# Mutating a minibinder against a cupin type-2 domain-containing protein

Target sequence: MRFTGYVFASLLLVSPWTLADEHPASVRLESLLKADKSWDGTRYTHYPSGQPELSVVKITLPPHASLPWHQHAAPNAAYVLSGELTVEKKADGKKLTLRKGEVLPEMVGEIHRGHSGAEPVELIVFYAGQADAPLSTAE

Starting binder, 70 residues: SNEENQEIADSFVRALAKQGKTDEFLKEAKEYINSKDPERRKYLVLAFAAYLFMFGFEEIAEELSAYFSQ

Folding the sequences together gives this model.
Amino acid sequence: MRFTGYVFASLLLVSPWTLADEHPASVRLESLLKADKSWDGTRYTHYPSGQPELSVVKITLPPHASLPWHQHAAPNAAYVLSGELTVEKKADGKKLTLRKGEVLPEMVGEIHRGHSGAEPVELIVFYAGQADAPLSTAE
Amino acid sequence: SNEENQEIADSFVRALAKQGKTDEFLKEAKEYINSKDPERRKYLVLAFAAYLFMFGFEEIAEELSAYFSQ
């Protein structure tokens, strides 16, 4: 009877990646959105032709809240900073739910609204707008 | 509830949109919001700011929010 005993020394291989500091060793690129269509599948057609005016807006929803039905004339993208956003299209009732770190390619010229659930929602919204035009128009 | 707060904000902001009386709106909105307990005031400010923004009154939304952020 031959016993070939292997002693399994559990070497915890500490990968240099498990010891990584909070600073990356090099530039890191992470694409969060690249879209030629809004979330409902409609193609973006053009940017506004007037004097460009960029806007970045922080929007906070309390729990169990809805934004008014509204639309935008300019292409825009919403980053979910915290919470969970549900967006609703009025015409057909289509919905999309986005969580923290996801980016919404919003509709242009279509009536929609956002909802929060049990938790607050914080959004960072970038608008590729134009001077003297409002960012939103209520229904 | 937040639904009630939204209905109130909708009513105020639609009146502003029809009448264009910004100073009267701000006075009345501040008085209404200040008449509520601290918890309700917090959520009313958010509802008013959201409705003002969605109606295209971005500067008024910022002014109202700044007034209540102490």

The site on this cupin protein combines strand residues V57, I59, T60, L61 and Y127 with loops spanning P62 to H70 and P134 to A138. Every structure and outcome here comes from computer prediction, and none is an experimental measurement. Mutations are always in the binder, and each mutant is built from the running best and compared with it.

## Helix 3 and the target loops

Mutant 1. Binder F55 rests against target A138, while binder I60 has no lasting contact with the target. What does F55Y/I60E do?

Prediction: Binding is improved, and this becomes the running best. Y55 reaches target P68 as well as A138, while E60 stays out of contact. Binder Y43 also gains target P63, and the backbone of binder M54 hydrogen-bonds to target S136. Ring-against-proline packing may help, but neither mutation is tested alone.

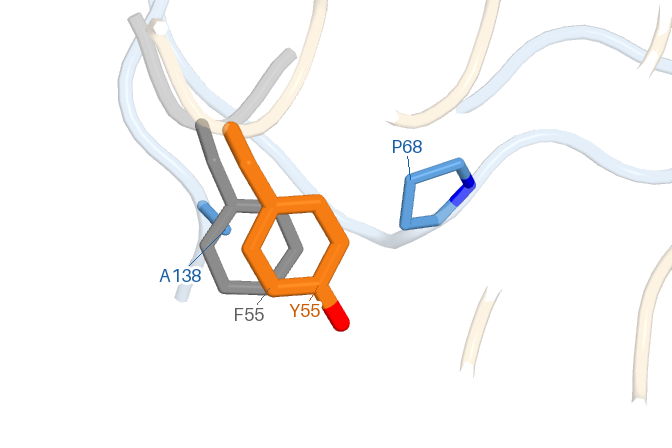
F55Y beside target P68 and A138, with the old side chain gray, the new one orange and target residues blue. Here and below, any dashes link polar atoms that lie close in one sampled model; only those that persist from model to model count as bonds in the text.

Mutant 2. Binder Y51 hydrogen-bonds to the target S66 backbone and touches L67 and P68. Binder M54 lies against target L67, P68 and H70, its backbone bonding to S136 and A138. How does Y51P/M54S fare?

Prediction: It is strongly disfavored by the calculation, which cannot place the binder reliably. Proline removes the ring and may distort helix 3, while serine offers little packing surface.

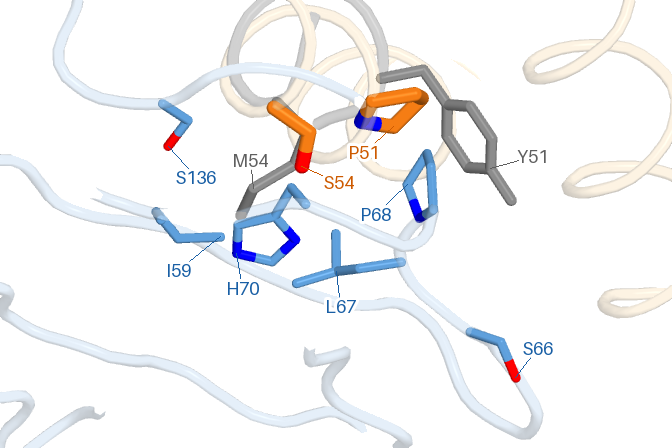
Y51P and M54S with target S66, L67, P68 and H70.

Mutant 3. Binder L46 sits against target T60 and P62, and M54 against L67, P68 and H70. What follows from L46K/M54D?

Prediction: Binding is greatly reduced, and no dependable docking emerges. Both mutations put a charge where a nonpolar side chain was packed, and either could be costly to shield from water.

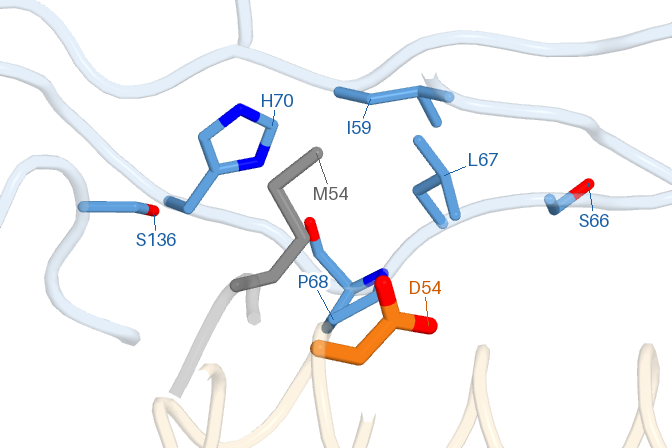
M54D, overlaid on the earlier design's pose, near target L67, P68 and H70.

Mutant 4. Binder M54 and Y55 both touch target P68, and Y55 also meets A138. What about M54F/Y55F?

Prediction: Binding is essentially unchanged, so the running best stays. F54 keeps the methionine's contacts and adds target I59, F55 retains P68 and A138, and binder Y43 loses P63. Phenylalanine appears to fit both places, suggesting that the Y55 hydroxyl is not essential.

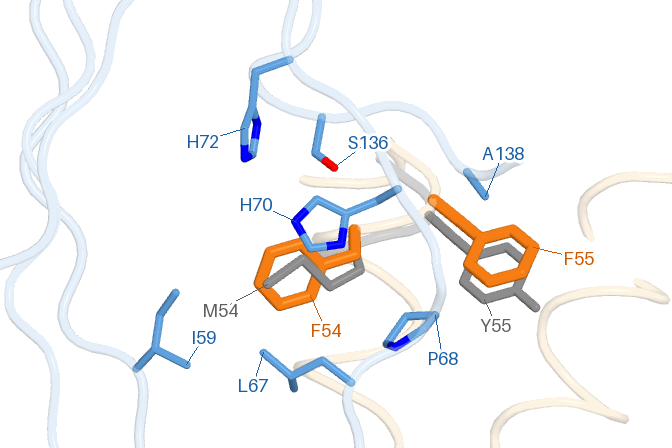
M54F and Y55F with target I59, P68, H70 and A138.

Mutant 5. Binder A47, in helix 3, makes no regular contact with the target. Does A47T matter?

Prediction: Binding is greatly improved, and T47 joins the running best. The threonine only grazes target P62, too little to explain the gain. It might help seat the helix, but that is a guess.

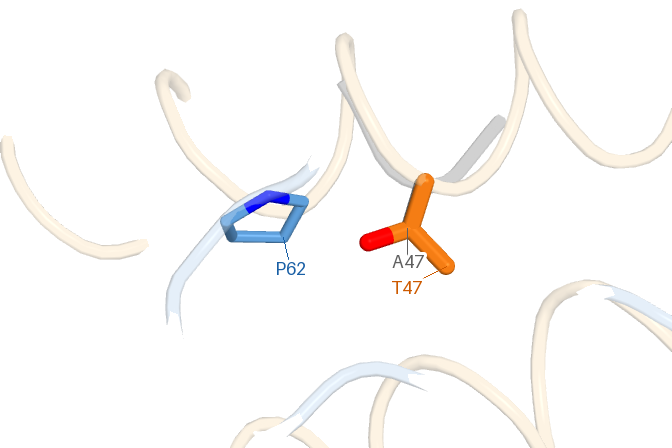
A47T beside target P62.

## The edges of the interface and the strand patch

Mutant 6. Binder L46 covers target T60 and P62. Binder E58, in helix 4, touches target L135 and hydrogen-bonds to its backbone. What happens with L46E/E58P?

Prediction: The calculation strongly disfavors it and finds no trustworthy arrangement. Glutamate is probably a poor partner for the P62 ring, and proline cannot reproduce the side-chain hydrogen bonding of E58. Either could be responsible.

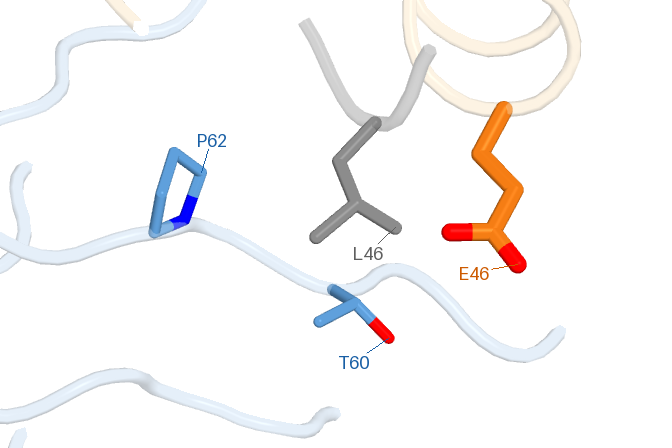
L46E with target T60 and P62.

Mutant 7. Binder N2 touches target P62 and hydrogen-bonds to the P63 backbone, while Y51 engages target S66, L67 and P68. What is the effect of N2V/Y51M?

Prediction: Binding is sharply reduced. V2 touches target H64 instead, and M51 keeps only P68. Both hydrogen bonds disappear. Methionine lacks the tyrosine's ring and hydroxyl, a plausible cause, though the valine may contribute.

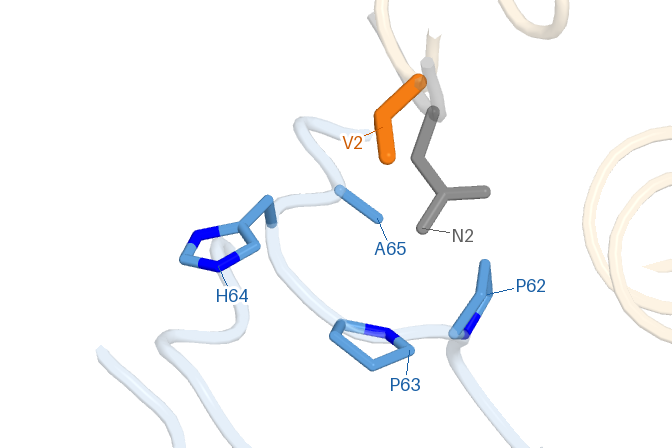
N2V with target P62, P63 and H64.

Mutant 8. Binder A50 lightly brushes target L61 and L67. Binder F53 sits in the largely nonpolar patch of target V57, I59, Y127 and L135. How does A50Y/F53Y compare?

Prediction: It is heavily disfavored, with the binder's position left uncertain. Tyrosine may be too large for position 50, and the new hydroxyl at 53 may lack a partner.

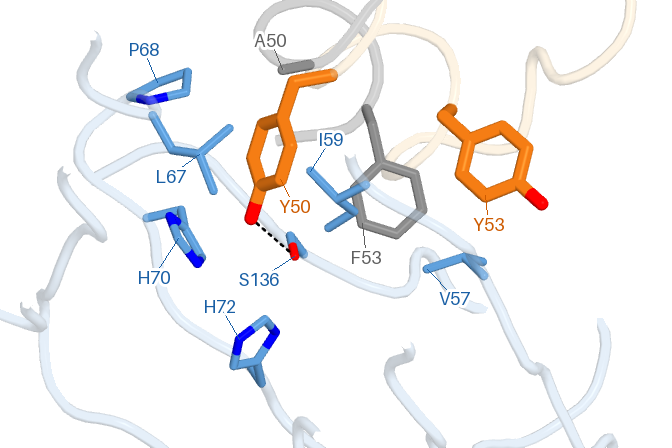
A50Y and F53Y with target V57, I59 and L67.

Mutant 9. Binder E58 lies along target L135 and bonds to its backbone. What does E58Y do?

Prediction: Binding falls steeply. Y58 touches target V57 but gives up both the packing and the hydrogen bond at L135. This lone mutation suggests that the glutamate anchors the loop in a way the ring cannot.

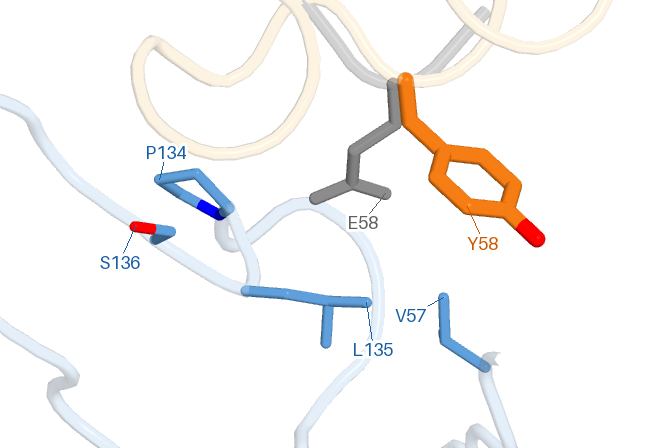
E58Y with target V57 and L135.

Mutant 10. Binder Y55 spans target P68 and A138. How is Y55D received?

Prediction: The calculation strongly disfavors it. D55 still touches A138 and even hydrogen-bonds to its backbone, but P68 is lost. The new bond apparently cannot make up for trading a ring for a short, charged side chain.

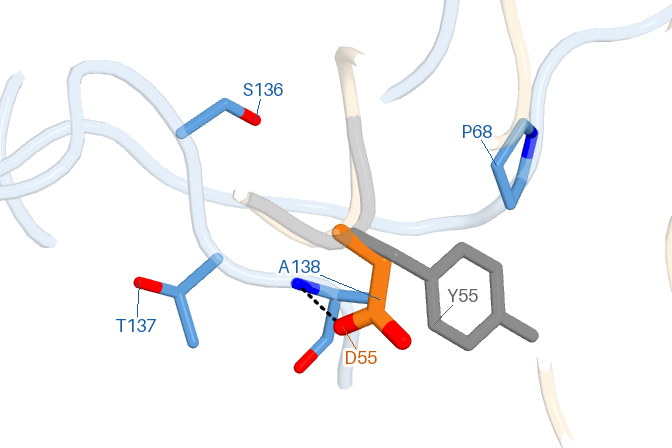
Y55D with target P68 and A138.

## Helix 3 from the strands to the proline-rich loop

Mutant 11. Binder Y43 lies on target P62 and P63, and F53 on V57, I59, Y127 and L135. What comes of Y43F/F53Y?

Prediction: Binding is much reduced. F43 holds both prolines, whereas Y53 retains only V57. That points to the added hydroxyl fitting poorly in the nonpolar patch, although F53Y is not tested alone.

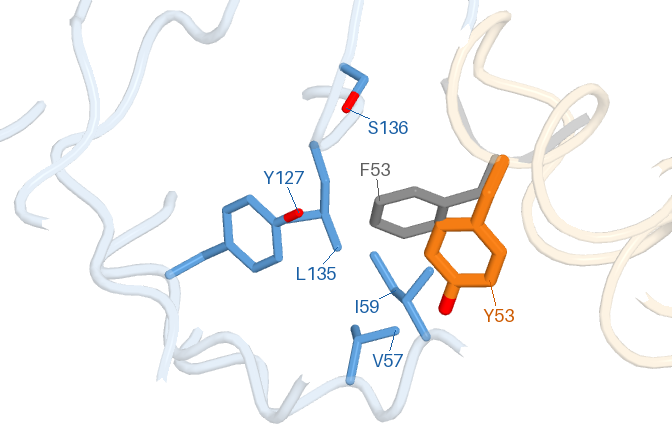
F53Y with target V57, I59, Y127 and L135.

Mutant 12. Binder Y51 holds target S66 to P68, and F53 covers the patch around V57. What about Y51D/F53T?

Prediction: It is strongly disfavored, and the model settles on no reliable complex. Short polar side chains probably cannot cover the surfaces these rings did.

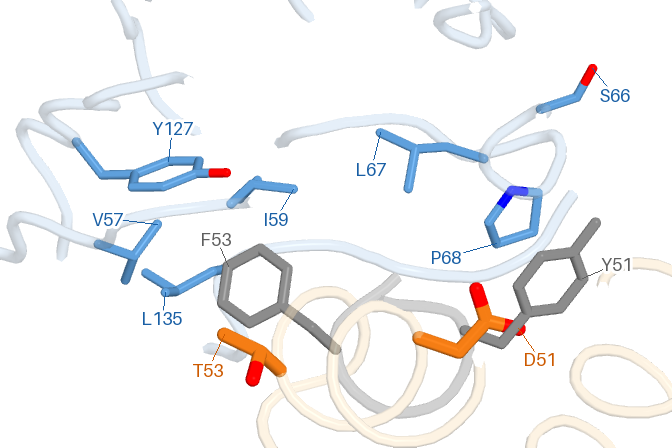
Y51D and F53T with target V57, I59, L67 and P68.

Mutant 13. Binder L46 contacts target T60 and P62, and A50 just reaches L61 and L67. How does L46V/A50V perform?

Prediction: Binding drops substantially. V46 keeps its partners and V50 presses more fully on L61 and L67, but binder Q6 loses its packing against target S66, and Y51 loses L67. Extra bulk at 50 may push neighbors away, and valine also suits helices less well than leucine or alanine.

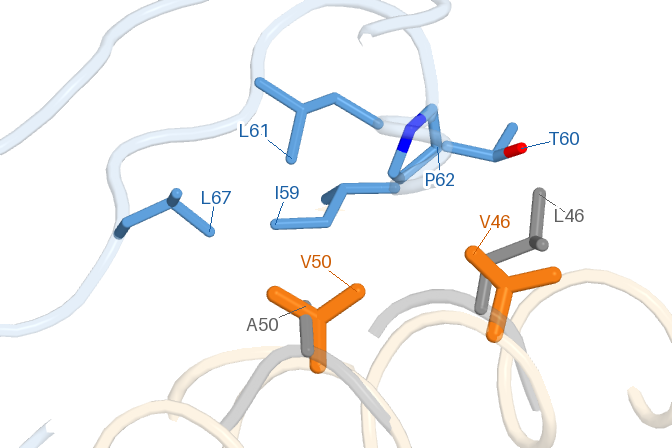
L46V and A50V with target T60, L61, P62 and L67.

## The binder's N-terminal end and position 54

Mutant 14. In helix 1, binder Q6 touches target A65 and S66 and hydrogen-bonds to the S66 backbone. Binder Q19 has no persistent target contact. What does Q6D/Q19T do?

Prediction: Binding is improved, and both mutations enter the running best. D6 keeps the packing and bond at S66 but leaves A65, T19 remains out of contact, and binder N2 loses its bond to target P63. The contacts do not explain the gain or show which mutation provides it.

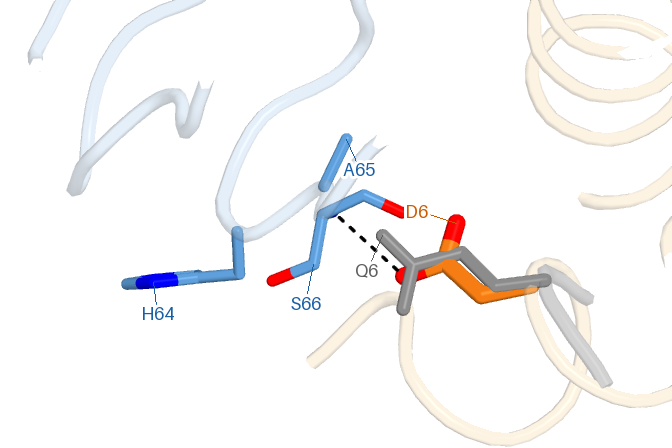
Q6D with target H64, A65 and S66.

Mutant 15. Binder S1 skims target H64, and N2 now rests on P62 and A65. What results from S1R/N2G?

Prediction: Binding is about the same, and the running best stands. R1 likewise skims H64, G2 only brushes P63 and H64, and binder M54 regains a contact with target L67. This end of the binder seems to contribute little.

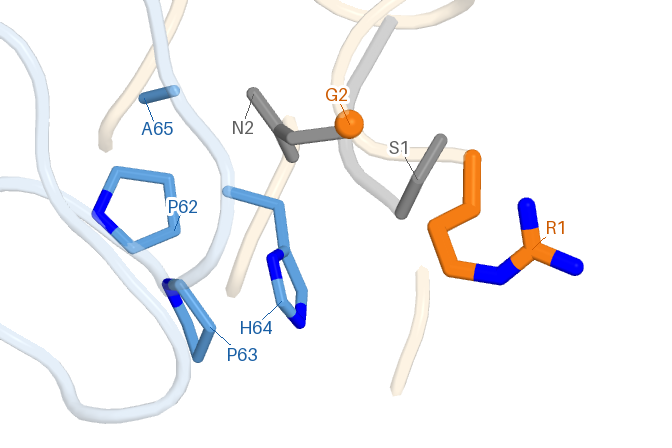
S1R and N2G with target P62 to A65.

Mutant 16. Binder N2 meets target P62 and A65. M54 touches target P68 and H70, with backbone bonds to S136 and A138. How does N2Q/M54N fare?

Prediction: The calculation has no clear preference, so neither mutation is kept. Q2 adds target H64, and N54 preserves the methionine's packing and bonds. Position 54 evidently accepts a neutral polar residue here, perhaps because its backbone does much of the work.

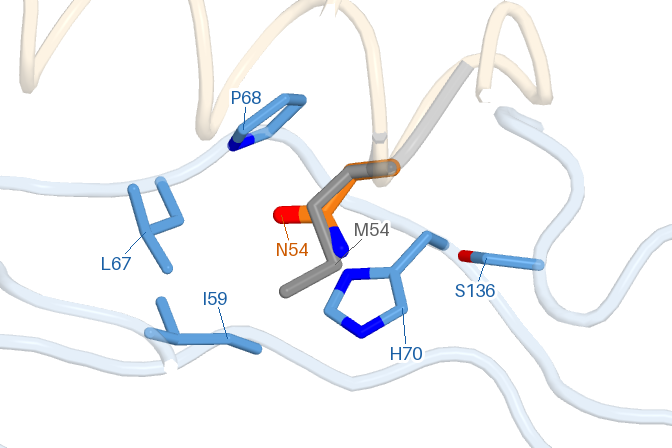
M54N with target P68, H70 and S136.

Mutant 17. Binder N2 lies against target P62 and A65. What does N2G do alone?

Prediction: Binding is effectively unchanged, and N2 stays. G2 makes glancing contact with target P63 and H64, and M54 again picks up L67. The asparagine side chain appears dispensable in this design.

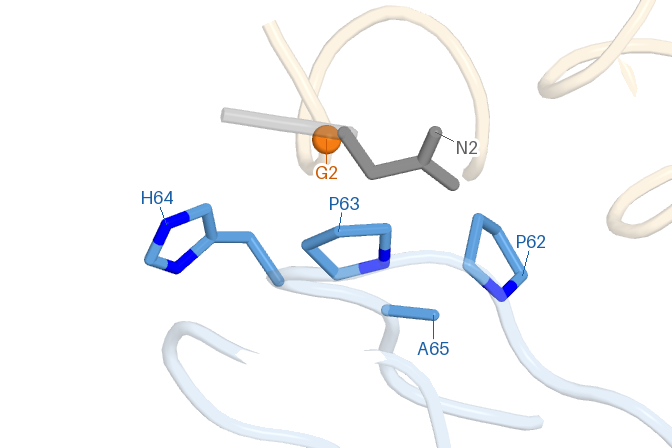
N2G with target P62 to A65.

## What this target wants

The best design is mutant 14, carrying Q6D/Q19T/A47T/F55Y/I60E. Its interface is modelled with confidence, and its predicted binding is greatly improved over the start.

Final binder: SNEENDEIADSFVRALAKTGKTDEFLKEAKEYINSKDPERRKYLVLTFAAYLFMYGFEEEAEELSAYFSQ

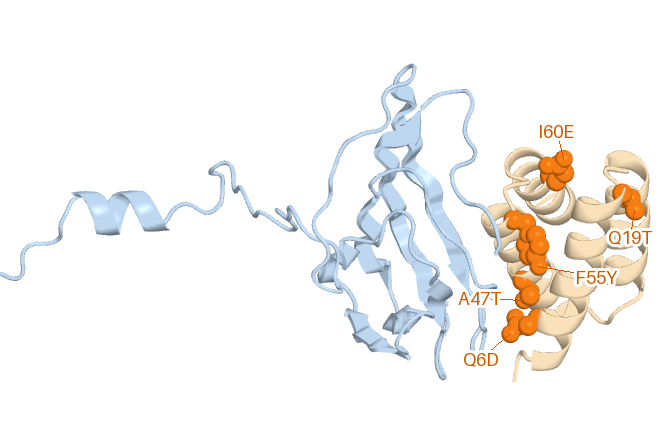
The final complex, with the target pale blue, the binder pale orange and side chains that differ from the start as orange spheres.

The predictions favor an interface carried by the binder's helix 3: F53 on the target's V57, I59, Y127 and L135 patch, Y51 along S66 to P68, and an aromatic ring at 55 across P68 and A138. Binder Y43 and L46 cover target P62, and threonine is clearly preferred to alanine at nearby position 47.

Hydrogen bonds to the target backbone frame this packing, from binder D6 and Y51 to S66 and from E58 to L135. The backbones of binder M54 and G56 also bond to target S136, and that of M54 to A138. Position 54 appears to tolerate methionine, phenylalanine or asparagine, and positions 1 and 2 seem to matter little.

The calculations argue against aspartate at 55 and tyrosine at 58. On the weaker evidence of paired mutations, they also discourage replacing Y51 or F53, enlarging A50, placing charge at 46, using serine or aspartate at 54, and introducing proline into the contacting helices.